# Mutating a nanobody against a four-helix bundle protein

The target is a four-helix bundle protein from the Microgenomates group, possibly a single domain of it: MEFSKEIIRLCKILPKSIITIPLIGQLIRSGTAIGANYIEANDSLGKKDFIHRIKIARKEAKETMYWLKLINEADNKFKEQIEILLKECTELKNILSAIIKNSI

The starting binder is a nanobody: EVQLQASGGGFVQPGGSLRLSCAASGSIKSLGSVGWFRQAPGKEREFVSAIDLLFTGKSYYADSVKGRFTISRDNSKNTVYLQMNSLRAEDTATYYCAPTYNGRGEVFYDYWGQGTQVTVSS

Here is the predicted structure of the unmutated complex.
């Protein structure tokens, strides 16, 4: 849950322009979906459902990394904050991959 | 392959307390969730408790142990603990820890290890 809060905090401070507004919207959706899908996996009905939900969470993590990179390209005034979140998101993706591997 | 080893069992009188440890050979977060299970002689292995290690930290308990047992973790030691209070004779069993996939204590991992014996007797 802490990563989703940091995404929201970043989005609050980012400059809003014709270029950044759509990217911020995408970042919020994908960034908060990681935790949401992980929570859904904990309510899974079995192994296949669990793995499916974890794979979705990992997909959202990869997408979040992409939106963070695009925002950094569009406006680099917050490069340090974005790079911290990129590192955290990469770690989440790697952990989710390990969970999938350990579940097969 | 991350391996789990349970320890901390022993002999205790009814009403007593024990703390079990489940130590991981690697990063415990990569397991997602870890659970405790127990098996008394002549009975099937049953779920005791589980904890989500990645996002929520949510704890789950079998009805028979709610209010008496507390599951916790120490990420720096890659260890999950089971604090067992108000122990009863029916808690006597070999206790195992294993990765779980959800809050219902389902296990997709076949290796159980040696477990740790808890004996509650006068």
């Amino acid at each position: 849950m802490e990563f989703s809060k940091e995404i929201i905090r970043l989005c609050k401070i980012l400059p809003k322009s014709i270029i950044t507004i759509p990217l911020i919207g995408q970042l919020i959706r994908s960034g908060t979906a990681i935790g949401a899908n992980y929570i859904e996996a904990n309510d899974s009905l079995g192994k296949k459902d669990f793995i499916h939900r974890i794979k979705i969470a990992r997909k959202e993590a990869k997408e979040t990394m992409y939106w963070l990179k695009l925002i950094n390209e569009a406006d680099n005034k917050f490069k340090e904050q974005i790079e911290i979140l990129l590192k955290e998101c990469t770690e989440l993706k790697n952990i989710l991959s390990a969970i999938i591997k350990n579940s097969i | 392959e991350v391996q789990l080893q349970a320890s901390g069992g022993g002999f205790v009188q009814p009403g007593g307390s024990l703390r079990l440890s489940c130590a991981a050979s690697g990063s415990i977060k990569s397991l997602g969730s870890v659970g405790w299970f127990r098996q008394a002689p002549g009975k099937e292995r049953e779920f005791v408790s589980a904890i989500d290690l990645l996002f929520t930290g949510k704890s789950y308990y079998a009805d028979s142990v709610k209010g008496r047992f507390t599951i916790s973790r120490d990420n720096s030691k890659n260890t999950v603990y089971l604090q067992m209070n108000s122990l009863r004779a029916e808690d006597t069993a070999t206790y195992y820890c294993a990765p779980t996939y959800n809050g219902r204590g389902e296990v997709f991992y076949d290796y159980w290890g040696q477990g740790t014996q808890v004996t509650v007797s006068s």

Residues are numbered sequentially along each chain, without an antibody numbering scheme. The site is mostly helical. CDR2 of the binder lies around target Y38, CDR3 follows the stretch from target N42 to F50, and CDR1 reaches target N102. Every structure and binding outcome here is computed, and none is measured. Each candidate is compared with its parent, the best design so far.

## 1. F55->V/Y101->N

Engineered into the parent, F55->V/Y101->N is predicted to loosen binding. Binder F55 in CDR2 covers target I34, G35, Y38 and L92, while binder Y101 in CDR3 rests against target F50. The candidate cannot be placed reliably, and losing either ring could be responsible.

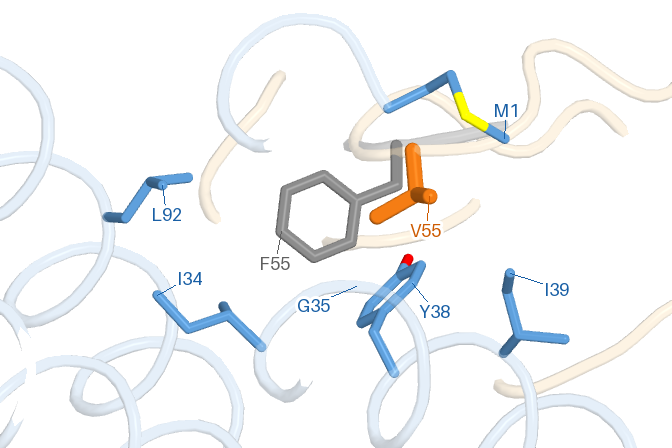
F55->V near target I34, G35, Y38 and L92, with the old side chain gray, the new one orange and target residues blue. Throughout, dashed lines are the polar contacts of just the one model drawn; only those that persist from model to model count as bonds in the text.

## 2. D52->W/R104->Y

For D52->W/R104->Y, the computed call is weaker binding. In the parent, D52 in CDR2 hydrogen-bonds to target Y38, and R104 in CDR3 bonds to the backbone of target S44 and touches L45. Bulky rings may suit these polar roles poorly, but no dependable pose emerges to show it.

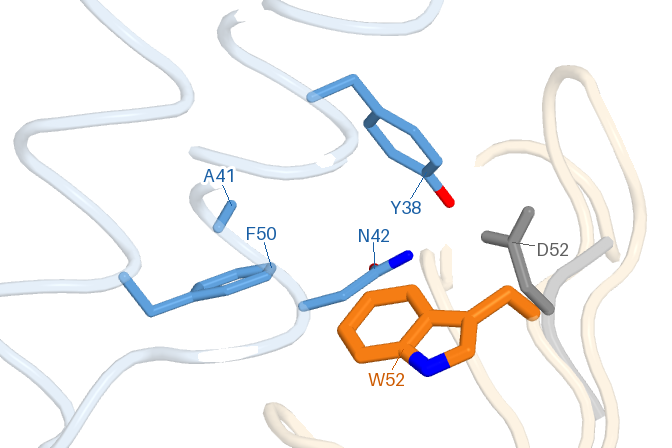
D52->W beside target Y38, N42 and F50.

## 3. F55->R

Once F55->R is made, the predicted interaction is undermined. The binder's placement becomes uncertain, plausibly because a charge is costly to bury in the largely nonpolar patch formed by target I34, G35, Y38 and L92.

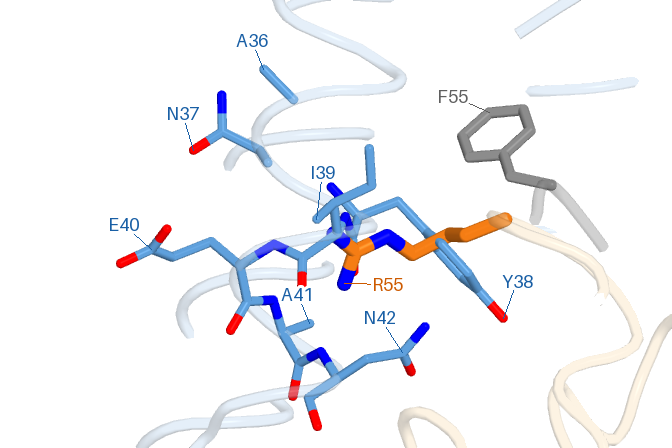
F55->R laid onto the parent's pose, near target Y38 and I39.

## 4. S30->E/D52->E

Introduced together, S30->E/D52->E are predicted to tighten binding. In CDR1, S30 has a backbone hydrogen bond to target N102, whereas E30 lies against target A98. Binder E52 keeps the aspartate's contact and hydrogen bond with target Y38, perhaps more comfortably given its extra methylene. Neither mutation is isolated, and both are carried forward.

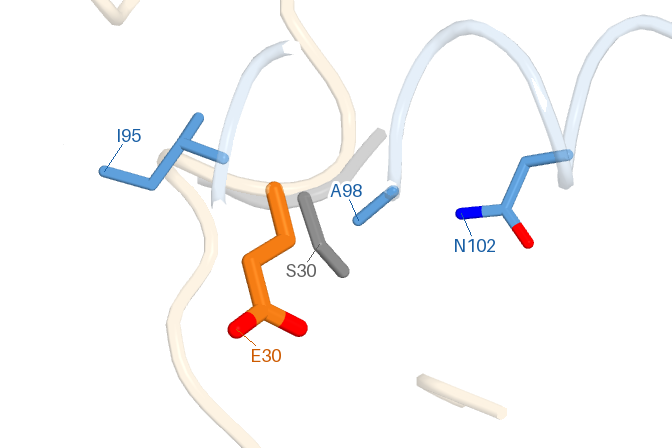
S30->E beside target I95, A98 and N102.

## 5. F55->S/F108->E

The call for F55->S/F108->E is much weaker predicted binding. The parent's F55 meets target I34, G35 and Y38, and its CDR3 residue F108 meets target K47, F50 and S103. No convincing pose remains, suggesting that polar side chains cannot replace one or both of these nonpolar surfaces.

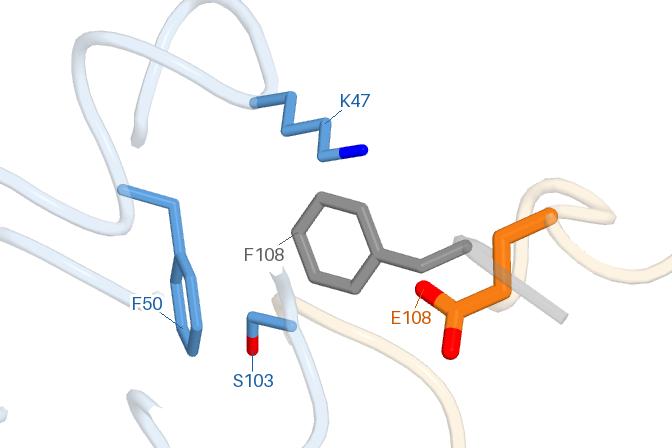
F108->E laid onto the parent's pose, with target K47, F50 and S103.

## 6. K29->L/E52->D

With K29->L/E52->D in place, the modelled interaction weakens. Binder K29 in CDR1 only grazes target I95 and I99, while E52 hydrogen-bonds to target Y38. The candidate's pose is unresolved. Aspartate makes that same bond in the starting design, so shortening the acid is not a sure explanation.

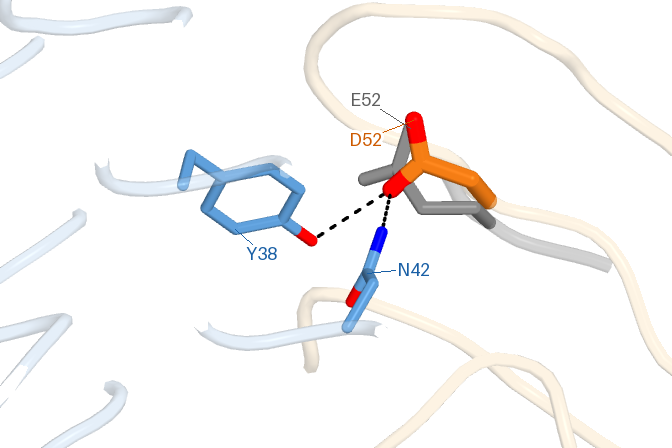
E52->D beside target Y38 and N42.

## 7. F55->M

Built into the parent, F55->M is predicted to strengthen binding. Methionine retains the binder's contacts with target G35 and Y38 but gives up I34, so the contacts alone do not explain the gain. A flexible, uncharged chain may fit the helix surface better than a rigid ring. M55 is carried forward.

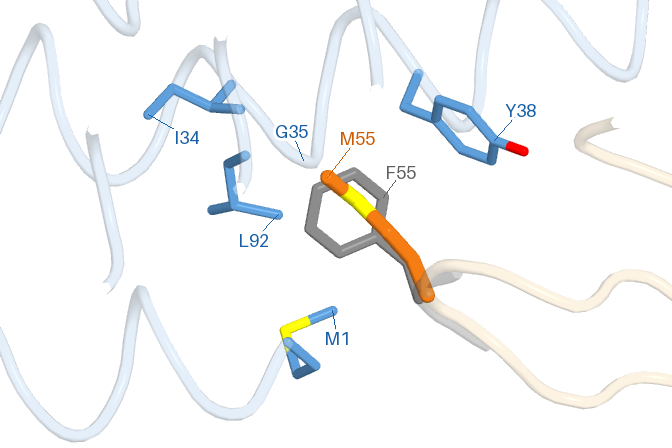
F55->M among target I34, G35, Y38 and L92.

## 8. L54->V/Y101->D

For L54->V/Y101->D, computed binding is far weaker. The parent's L54 in CDR2 touches target Y38 and I95. Its Y101 lies along target G46, K47 and F50 and hydrogen-bonds to the K47 backbone. Both replacements remove nonpolar surface, which may explain why no reliable pose is found.

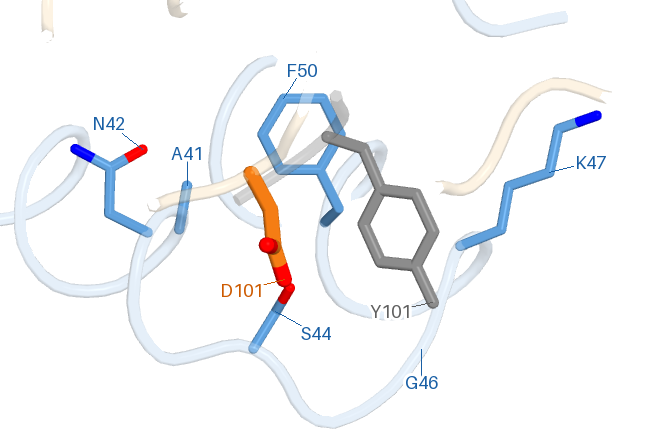
Y101->D near target G46, K47 and F50.

## 9. K29->L/E52->D

Once K29->L/E52->D is made in the M55 parent, the predicted interaction is severely undermined. Binder K29 again only brushes target I95 and I99, E52 bonds to target Y38, and the candidate has no trustworthy placement. The pair is thus disfavored in both backgrounds, although the individual effects remain unknown.

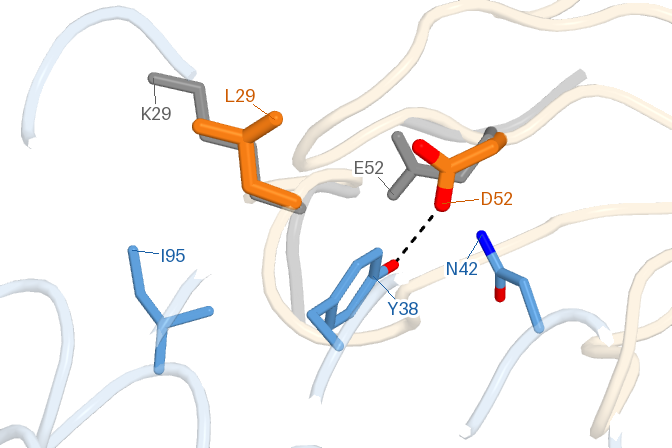
E52->D and K29->L with target Y38, N42 and I95.

## 10. Y101->N/R104->Y

Engineered into CDR3, Y101->N/R104->Y is expected to loosen binding greatly. Asparagine lacks the ring that binder Y101 lays against target G46, K47 and F50, and tyrosine cannot form the salt bridge that R104 makes with target D43 in this parent. Either loss could account for the unsettled pose.

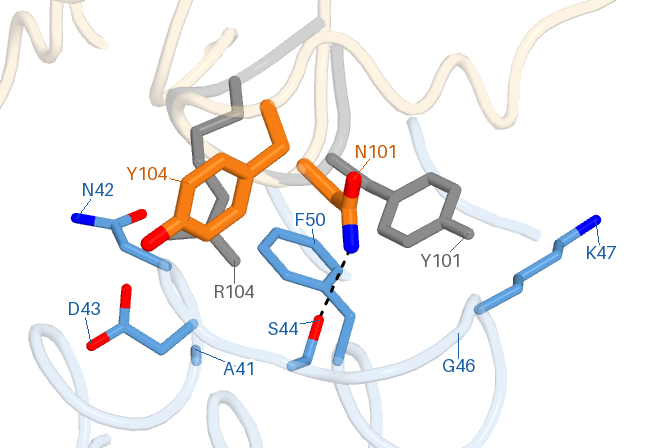
Y101->N and R104->Y near target D43, G46, K47 and F50.

## 11. Y101->L

Y101->L alone yields weaker predicted binding. Binder L101 still touches target K47 and F50, but the G46 contact and the hydrogen bond to the K47 backbone disappear. Nonpolar bulk therefore seems sufficient to hold a pose, while tyrosine's shape and hydroxyl probably add to the fit.

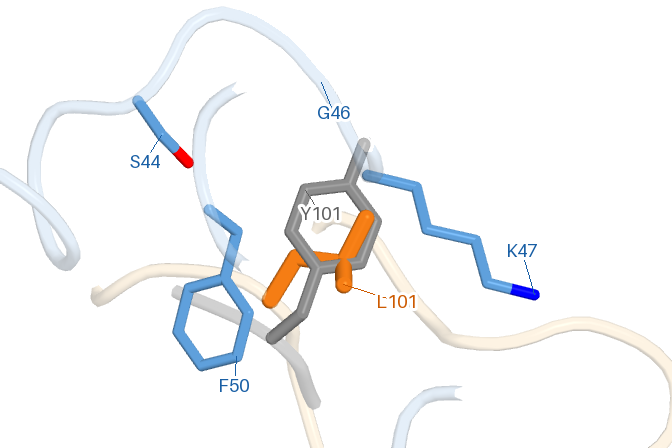
Y101->L beside target G46, K47 and F50.

## 12. T100->V/Y109->R

After T100->V/Y109->R, the modelled interaction is strengthened. Neither CDR3 position has a persistent target contact in the parent, and V100 still has none. R109, a long hydrogen-bond donor, reaches the backbone of the target's terminal I104. This bond is a plausible cause, but valine could also help by shaping the loop. Both mutations are carried forward.

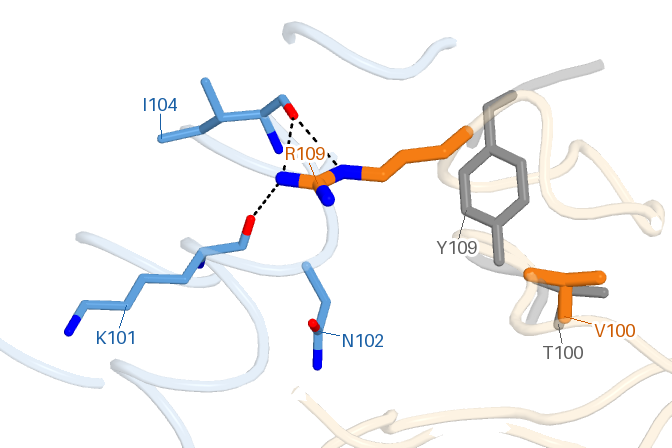
Y109->R and T100->V with target K101, N102 and I104.

## 13. L54->D

Placed in the parent, L54->D is predicted to loosen binding sharply. Binder L54 nestles among target Y38, L92 and I95, and with aspartate no credible pose is obtained. A short, charged side chain probably loses water in this hydrophobic patch without gaining adequate compensation.

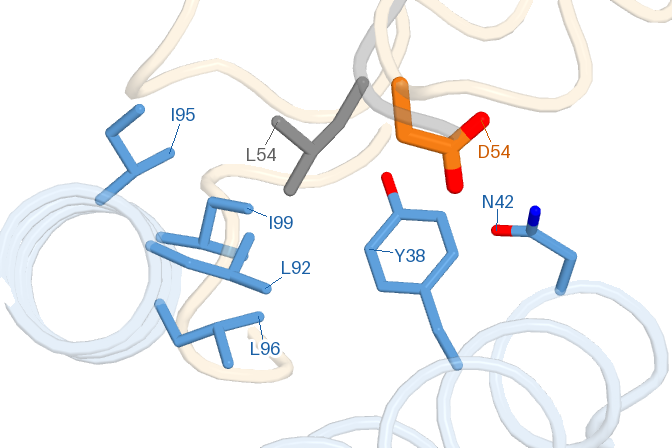
L54->D laid onto the parent's pose, among target Y38, L92 and I95.

## 14. E30->D/R104->F

The computed call for E30->D/R104->F is much weaker binding. Binder D30 preserves the parent's contact with target A98 and its backbone hydrogen bond to target N102. F104 loses arginine's bonds to the backbone of target D43 and S44 and finds no lasting partner. Elsewhere, binder F108 gains packing against target K47, while L54 and M55 lose target L92. Position 104 is the likelier cause, though it is not tested alone.

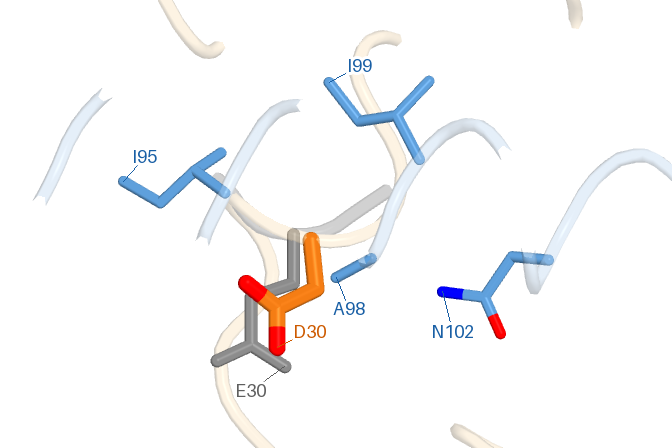
E30->D beside target I95, A98 and N102.

## 15. Y101->W/F108->L

Once Y101->W/F108->L is made, the predicted interaction is greatly undermined, and the pose shifts. Binder W101 meets target Y38 instead of G46, K47 and F50. F108 contacts target F50, N102 and S103 and bonds through its backbone to K47, whereas L108 only skims target M1. Binder L54 and M55 lose target L92, and binder G103 loses its backbone bond with target N42. One or both original rings apparently help position the whole nanobody.

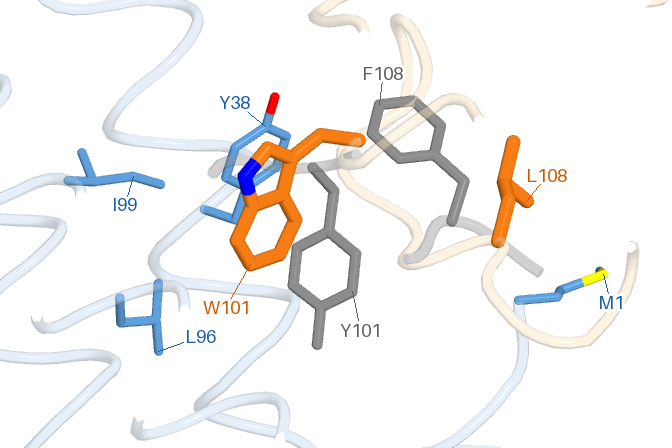
Y101->W and F108->L, with the old binder laid onto the new pose, near target M1, Y38, L96 and I99.

## 16. L31->K/L54->I

Introduced into the parent, L31->K/L54->I is predicted to loosen binding. In CDR1, L31 lightly touches target I99 and N102, and K31 grazes only the latter. Binder I54 keeps target Y38 and I95 but misses L92, and the backbone bond between binder G103 and target N42 is lost. Isoleucine's earlier branching may fit less well, although the lysine could also contribute.

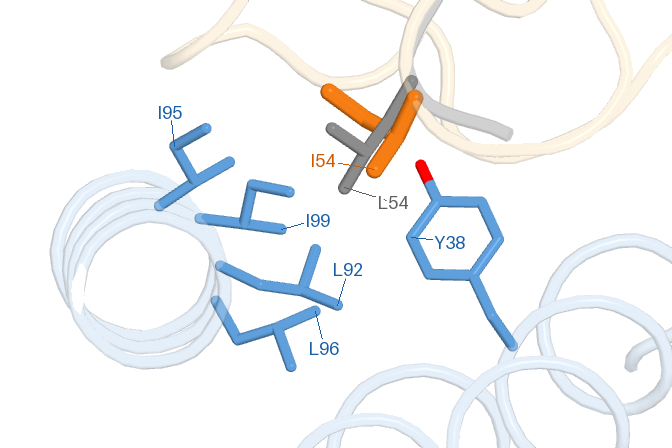
L54->I among target Y38, L92 and I95.

## The final design and what the target favors

The best design overall is candidate 12, which carries S30->E/D52->E/F55->M/T100->V/Y109->R: EVQLQASGGGFVQPGGSLRLSCAASGSIKELGSVGWFRQAPGKEREFVSAIELLMTGKSYYADSVKGRFTISRDNSKNTVYLQMNSLRAEDTATYYCAPVYNGRGEVFRDYWGQGTQVTVSS

Its predicted binding is far better than that of the starting design, and its interface is modelled with moderate confidence.

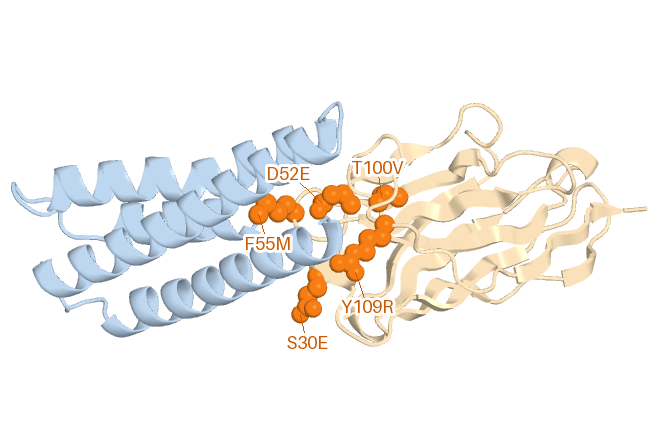
The final complex, with the target pale blue, the binder pale orange and side chains that differ from the start as orange spheres.

The predictions favor nonpolar CDR2 side chains around target Y38 and L92: leucine at binder position 54 and methionine at 55, with E52 hydrogen-bonding to Y38. Around target K47 and F50, they favor binder Y101 and F108. Polar backbone sites complete the interface, with binder R104 bonding to target D43 and S44, G103 to N42, and R109 to I104. In CDR1, K29 and E30 lie against target I95 and A98. Support for E30, E52, V100 and R109 comes only from paired mutations.

The clearest mutations to avoid, each disfavored on its own in the predictions, are aspartate at binder position 54, arginine at 55 and leucine at 101. Paired mutations also argue against aromatics at 104, small polar residues at 101, replacing F108, and combining L29 with D52.